User: The target is a transaldolase family protein from Coprobacillaceae.

Target sequence: FIIDTVDLEEIKDAVEHMPIVGVTSNPSIVKRTSPAKFFDHMREIRNIIGKERSLHVQVISKDCETIVKEAHRILEEIDNQVYIKVPVSYEGVKAIKILKSEGINVTATAVYDLMQAYIGTDQ

Starting minibinder: NHSAKLFPGLWVEIIMYTLDEEGEPETLTLMQPFPPEEKDFKKMLEDLKVIFNKYGLDYEALKKDLTFLYDYMKNN

In silico complex, binder last:
């Protein structure tokens, strides 16, 4: 059971009362937070969940080279056990292959939204 | 690295934002190791087709995305 929240109090409650195995970050939160505040917050989450639970962190860059650099930055700032969430796209899949070849934990993320299908936005 | 060996390789996460029977927002998430063996990938697509058709989501977009990822990981 992996919870999708970055709220520290919700995470603390879930660790105590629920059989969670990990925490995943919301892409919207990643985009709204300064890098320093974001990494401080992610380290707080890691302290709460311990090393045995997974932490999934979304990259925000869209091209392969920048995705790979961002992934390395995330691992450096948090730890090497983080699962790097990468969107399934042409550039994302190239980055996934590189990161996997480096032994990095990767989550390939694909999102399908009923409202986005109406608007015809990219995925 | 003990944790990395317990969670090997690549995972796929499929997030579906849809509506329940009462019209309220519902999020469905599937997460599993990827790529599976070919027969298991075909089964995964069949199961997802049922789910996507039930909720009115774009299965052809999913099939295209996952097939692209699957082929890329197998052929590279």
């Amino acid at each position: 059971f992996i919870i999708d929240t970055v709220d520290l109090e919700e995470i603390k409650d879930a660790v105590e009362h629920m059989p969670i195995v990990g925490v995943t970050s919301n892409p919207s939160i990643v985009k709204r937070t300064s890098p320093a505040k974001f990494f401080d917050h992610m380290r707080e989450i890691r302290n709460i969940i311990g090393k045995e639970r997974s932490l999934h962190v979304q990259v925000i860059s869209k091209d392969c080279e920048t995705i790979v650099k961002e992934a390395h930055r995330i691992l450096e700032e948090i730890d090497n056990q983080v699962y790097i969430k990468v969107p399934v796209s042409y550039e994302g899949v190239k980055a996934i292959k590189i990161l996997k070849s480096e032994g990095i934990n990767v989550t390939a993320t694909a999102v399908y939204d009923l409202m986005q299908a109406y608007i015809g936005t990219d995925q | 690295n003990h944790s990395a060996k317990l969670f090997p390789g690549l995972w796929v996460e499929i997030i579906m934002y849809t509506l329940d029977e009462e019209g309220e927002p519902e999020t469905l998430t599937l997460m599993q190791p990827f790529p599976p063996e070919e027969k298991d990938f075909k089964k995964m697509l069949e199961d997802l087709k049922v789910i996507f058709n039930k909720y009115g989501l774009d299965y052809e977009a999913l099939k295209k995305d996952l097939t692209f990822l699957y082929d890329y990981m197998k052929n590279n």

Reply: Every structure and binding effect discussed here is computed, not measured.

User: If we change the binder's A to M at position 61, do we lose affinity?

Reply: No, predicted affinity is kept. In helix 3, A61 only grazes the target's Y112, while the longer methionine rests against it. The added contact brings no clear benefit, so the starting sequence remains the working design.

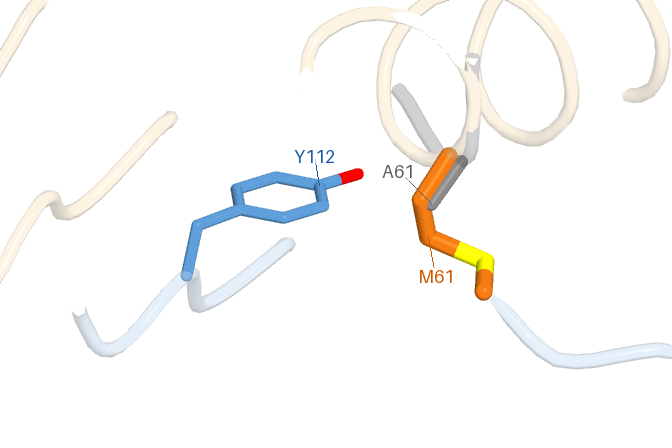
A to M at position 61 beside target Y112, with the old side chain gray, the new one orange and the target blue. Here and below, any dashes link polar atoms that lie close in one sampled model; some don't hold up in repeat predictions, and the text doesn't count them.

User: So if I introduce W to L at position 11 and V to I at position 12, does binding go down?

Reply: No, predicted binding goes up. Both sit in strand 1. L11 keeps the backbone hydrogen bonds to target V106 and A108 and adds contact with target Y83 and T107, while I12 meets A108 as valine does. Leucine may fit beside the paired strands better than bulky tryptophan, but neither substitution is tested alone. Both enter the working design.

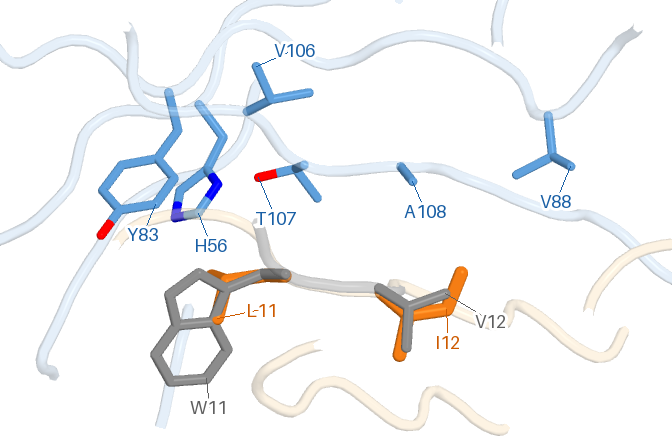
W to L at position 11 and V to I at position 12, with target Y83, V106, T107 and A108.

User: Is binding lost with L to D at position 10, I to Y at position 14 and F to M at position 68?

Reply: Yes, predicted binding declines sharply, and the mutant cannot be placed reliably on the target. In the working design, strand residues L10 and I14 touch target K100 and V106, and Y112, respectively, while F68 in helix 3 covers target Y90 and V93. Putting a charge beside nonpolar V106 may be costly, though any of the three could contribute. None is kept.

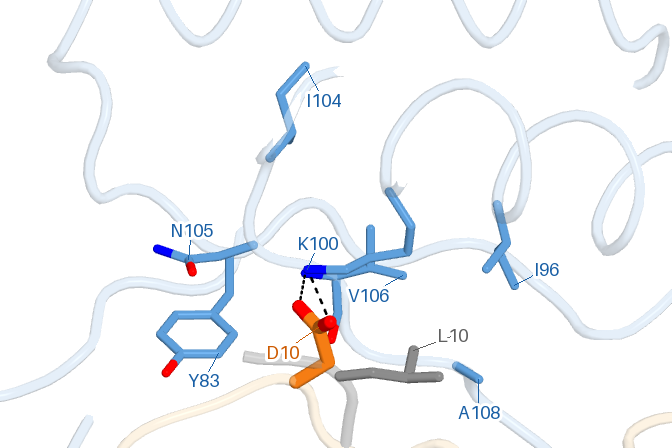
L to D at position 10, with target residues including I96, K100 and V106.

User: If we change D to V at position 58, do we lose affinity?

Reply: No, computed affinity is about the same. Valine in this loop makes fuller contact with target A117 than aspartate does, but binder Y17 loses its backbone hydrogen bond to target L114. The effects may offset each other, and D58 stays.

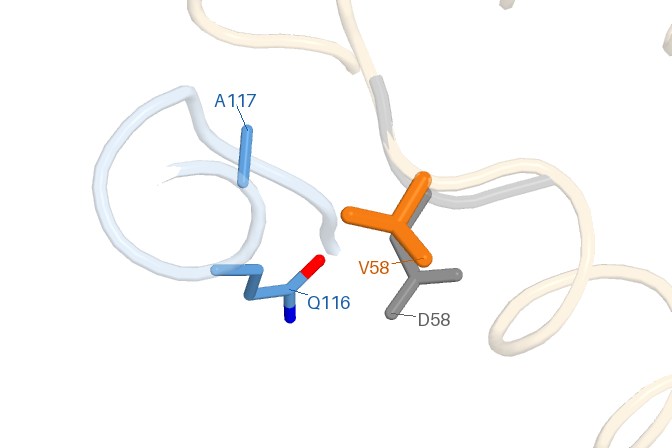
D to V at position 58, with target Q116 and A117.

User: So if I introduce L to F at position 62, does binding go down?

Reply: Yes, it is predicted to drop. Either side chain reaches from helix 3 to target Y112, so the contacts don't explain the loss. A rigid ring may fit this space less well, and the working design keeps leucine.

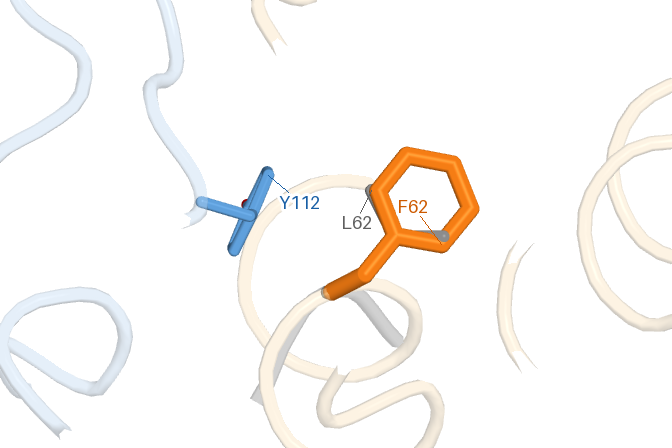
L to F at position 62, with target Y112.

User: Is binding lost with Y to H at position 17, Y to H at position 70 and M to L at position 73?

Reply: No, the prediction is a gain. In strand 1, H17 retains the backbone bond to target Y112 and contact with D113, but lacks tyrosine's links to V111 and L114 in this model. In helix 3, position 70 makes no lasting target contact either way. L73 still touches target K97, giving up methionine's backbone bond to it and contact with K100.

Binder L69 now reaches target I96, so the helix may sit better on that nonpolar surface. The credit can't be divided, and all three substitutions carry forward.

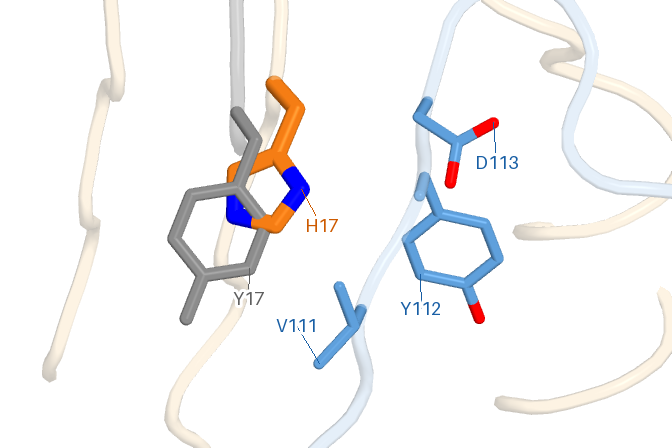
Y to H at position 17, with target V111, Y112 and D113.

User: If we change A to K at position 61, do we lose affinity?

Reply: No, modelled affinity is kept. Like methionine, lysine is long enough to lie against target Y112, which alanine hardly reaches. Meanwhile, binder N76 loses its hydrogen bond to the backbone at target K97. Extra reach again gives no advantage, so A61 stays.

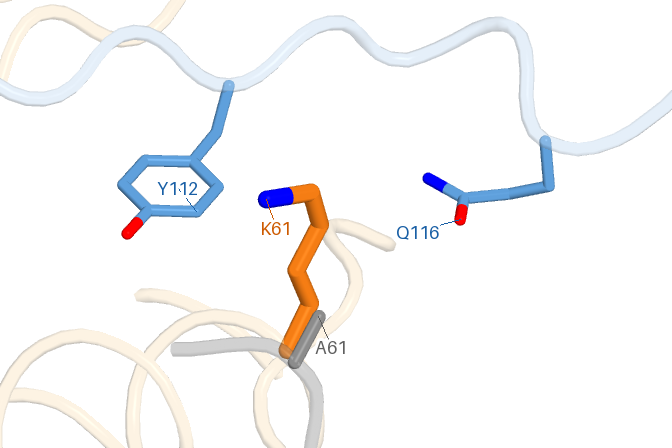
A to K at position 61, with target Y112 and Q116.

User: So if I introduce I to T at position 14, does binding go down?

Reply: No, it holds steady in the prediction. Threonine maintains this strand position's contact with target Y112, and binder M31 picks up target T107. Both isoleucine and threonine branch near the backbone, a shape that suits strands and may explain the tolerance. The working design retains I14.

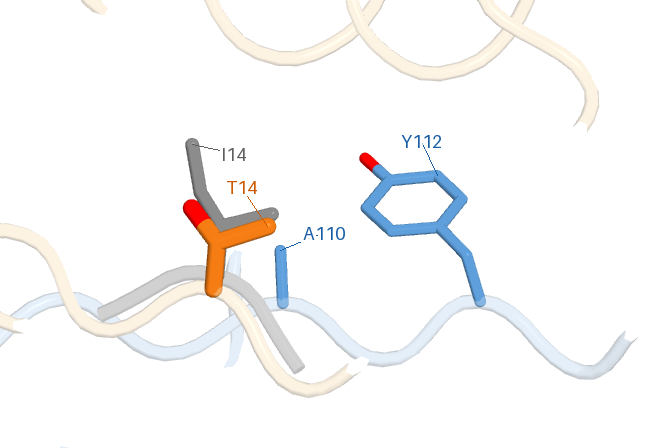
I to T at position 14, with target A110 and Y112.

User: Is binding lost with L to M at position 11, H to Y at position 17 and E to A at position 46?

Reply: No, predicted binding is preserved. M11, also flexible and nonpolar, reproduces leucine's contacts. Y17 regains target V111 and the backbone bond to L114, while position 46 in helix 2 has no stable target contact before or after. Restoring tyrosine without evident cost suggests that histidine isn't essential at 17. The working design is unchanged.

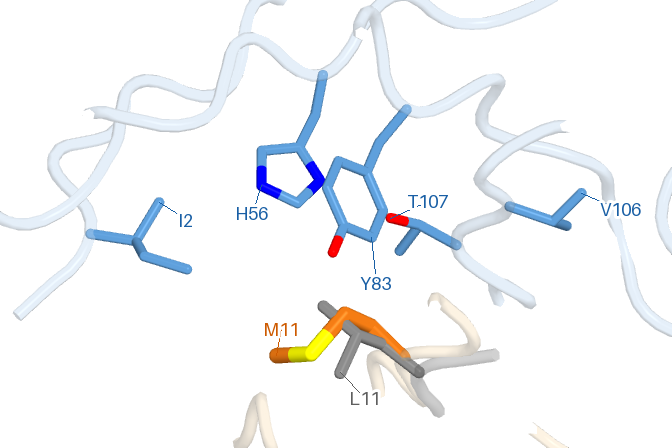
L to M at position 11, with target residues including Y83, V106 and T107.

User: If we change A to W at position 61 and L to W at position 73, do we lose affinity?

Reply: Yes, predicted affinity falls. Despite its size, W61 only brushes target Y112, as alanine does. W73 extends leucine's contact with target K97 to I96 and K100 and adds a backbone bond to K97. However, binder L10 loses target K100, and binder L69 loses target I96. The large ring may be displacing its neighbors, though its effect isn't isolated. Neither substitution is kept.

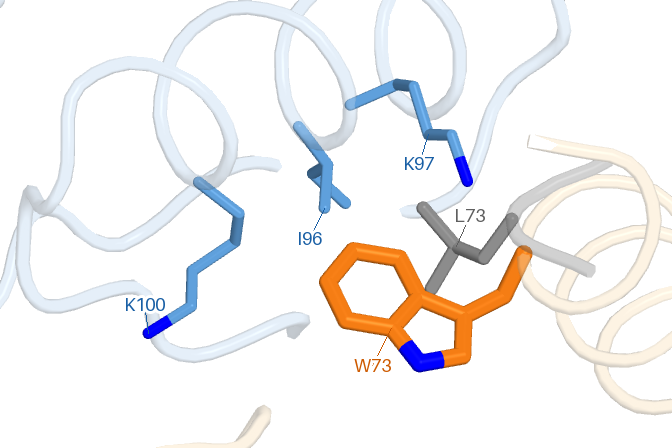
L to W at position 73, with target I96, K97 and K100.

User: So if I introduce I to M at position 15, L to W at position 73 and N to Q at position 76, does binding go down?

Reply: Yes, computed binding drops. M15 keeps isoleucine's backbone bonds to target A110 and Y112 and its contact with V111. W73 trades target K97 for I96 and K100, and terminal Q76 touches K97 without asparagine's hydrogen bond.

Binder F7 gains target Y83, and binder L10 gains target I96 and A108. Yet L10 and L69 suffer the same losses as in the previous mutant, and binder G9 loses its backbone bond to target V106. That repetition suggests crowding by W73. The working design stands.

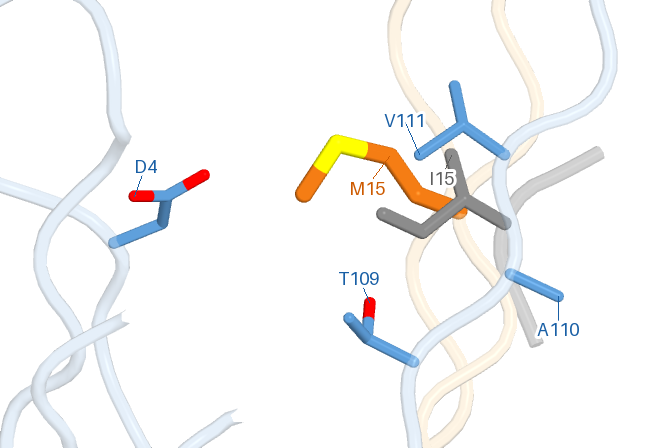
I to M at position 15, with target D4, T109, A110 and V111.

User: Is binding lost with L to E at position 11, I to V at position 12 and L to Y at position 69?

Reply: Yes, a steep decline is predicted. E11 keeps leucine's contacts, but places a charge against target Y83 and T107. The smaller V12 nearly loses target A108, which Y69 now reaches from helix 3 in addition to V93 and I96. Binder P8 gains a backbone bond to target K100. Partly burying a charge or wedging in tyrosine could each be costly, and all three substitutions are dropped.

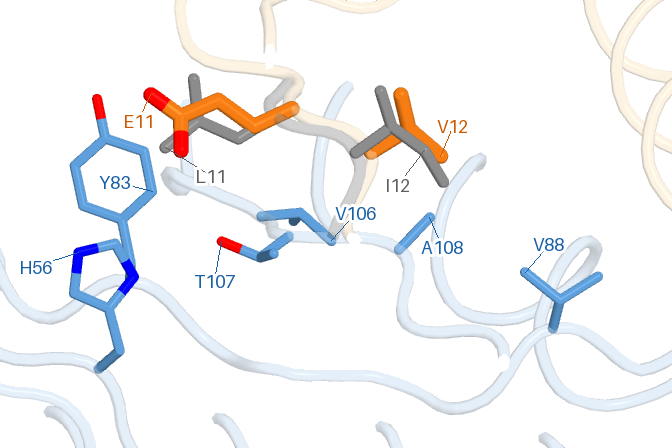
L to E at position 11 and I to V at position 12, with target Y83, V106, T107 and A108.

User: If we change F to I at both positions 7 and 52, do we lose affinity?

Reply: Yes, affinity is expected to fall. Position 7 in helix 1 has no persistent target contact with either residue. In helix 2, F52 leans on target Y112, and the shorter isoleucine loses that contact, although binder E13 gains target T107. Losing the aromatic pairing is a plausible cause, but position 7 could matter through the binder's fold. Both phenylalanines stay.

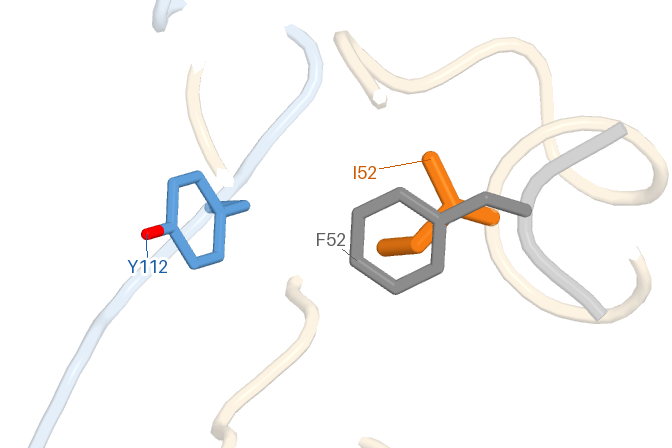
F to I at position 52, with target Y112.

User: So if I introduce P to E at position 8, does binding go down?

Reply: No, modelled binding goes up. Proline in the loop before strand 1 only skims target Y83 and K100. With glutamate, a backbone hydrogen bond forms to K100, and binder L6 settles against target K97, K100 and S101. No salt bridge appears, so the benefit may come from releasing proline's constraint and letting helix 1 approach. E8 joins the working design.

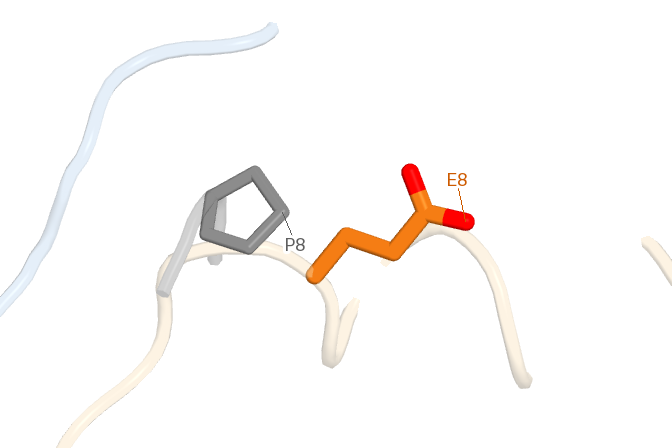
P to E at position 8, with the old binder laid onto the new pose.

User: Is binding lost with L to Y at position 11, I to W at position 15 and L to I at position 69?

Reply: Yes, predicted binding declines. Y11 and W15 preserve the strand's contacts, with W15 adding target D4. I69 keeps target V93 but exchanges I96 for V88, which binder D65 also now touches. Losing I96 or accommodating two large rings might be responsible. None is carried forward.

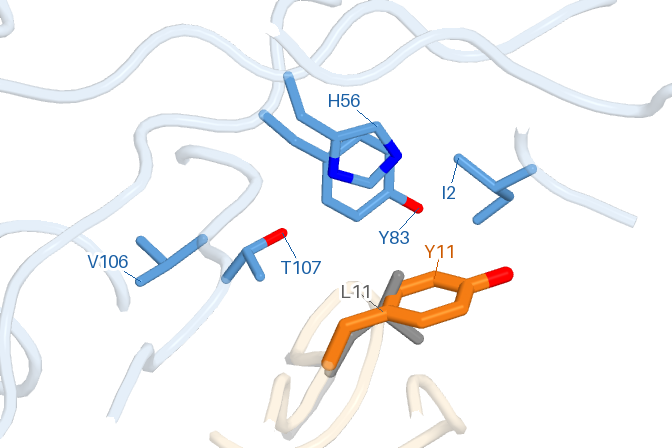
L to Y at position 11, with target residues including Y83, V106 and T107.

User: If we change N to D at position 76, do we lose affinity?

Reply: No, predicted affinity is kept. The binder's last residue swaps a backbone hydrogen bond with target K97 for close contact and a salt bridge to it. Charge pairs at a chain end often compete with water, which may explain the even trade. N76 stays.

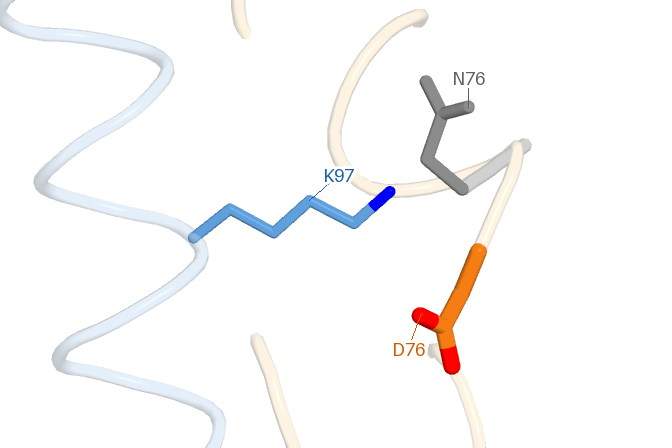
N to D at position 76, with target K97.

User: So if I introduce E to Y at position 8 and I to R at position 15, does binding go down?

Reply: No, computed binding holds steady. Y8 keeps the backbone bond to target K100, suggesting that position 8 needs no negative charge. R15 retains the strand contacts and forms a salt bridge with target D4, but also approaches the target's positive K85, so attraction and repulsion may cancel. Binder L69 gains target V88, while binder G9 loses its bond to target V106. Neither substitution is adopted.

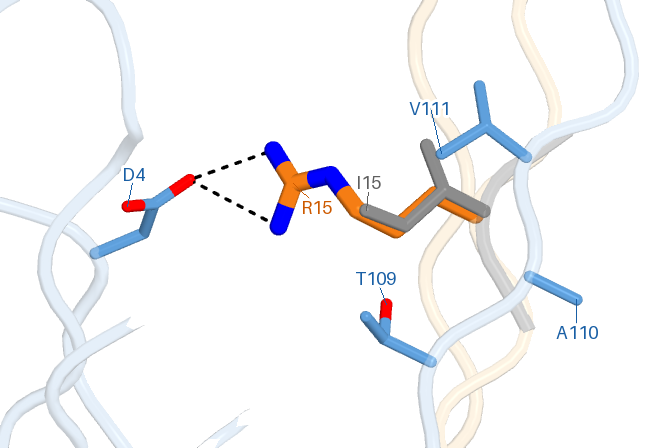
I to R at position 15, with target D4, T109, A110 and V111.

User: Which design is best overall, and what does this target want from a binder?

Reply: The working design with E8, L11, I12, H17, H70 and L73 is best, and is predicted to bind far better than the start.

Final sequence: NHSAKLFEGLLIEIIMHTLDEEGEPETLTLMQPFPPEEKDFKKMLEDLKVIFNKYGLDYEALKKDLTFLHDYLKNN

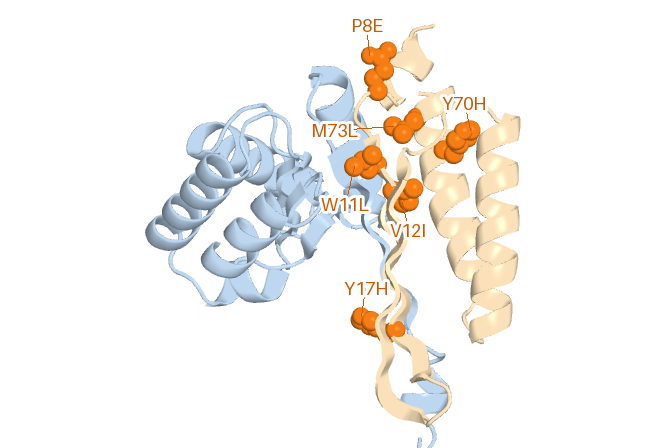
The final complex, with the target pale blue, the binder pale orange and side chains that differ from the start as orange spheres.

The predictions favor a binder strand whose backbone, at positions 9, 11, 13, 15 and 17, pairs with the target from V106 to L114. Moderately sized nonpolar side chains suit binder positions 10 to 12, and E13 supplies a salt bridge to target K85. Positions 14 and 17 appear more tolerant, and position 8 does better with glutamate than proline.

Around target Y112, they favor the binder's aromatic F52 and aliphatic L62, with D65 providing a hydrogen bond. Binder L6, F68, L69, Y72 and L73 cover the target helix from Y90 to S101 with largely nonpolar side chains.

Avoid phenylalanine at binder position 62. Mutants with several substitutions also argue, less directly, against acidic residues at 10 or 11, tryptophan at 73, and replacing F52 or L69. Added contacts at 58, 61 and 76 bring no clear predicted gain.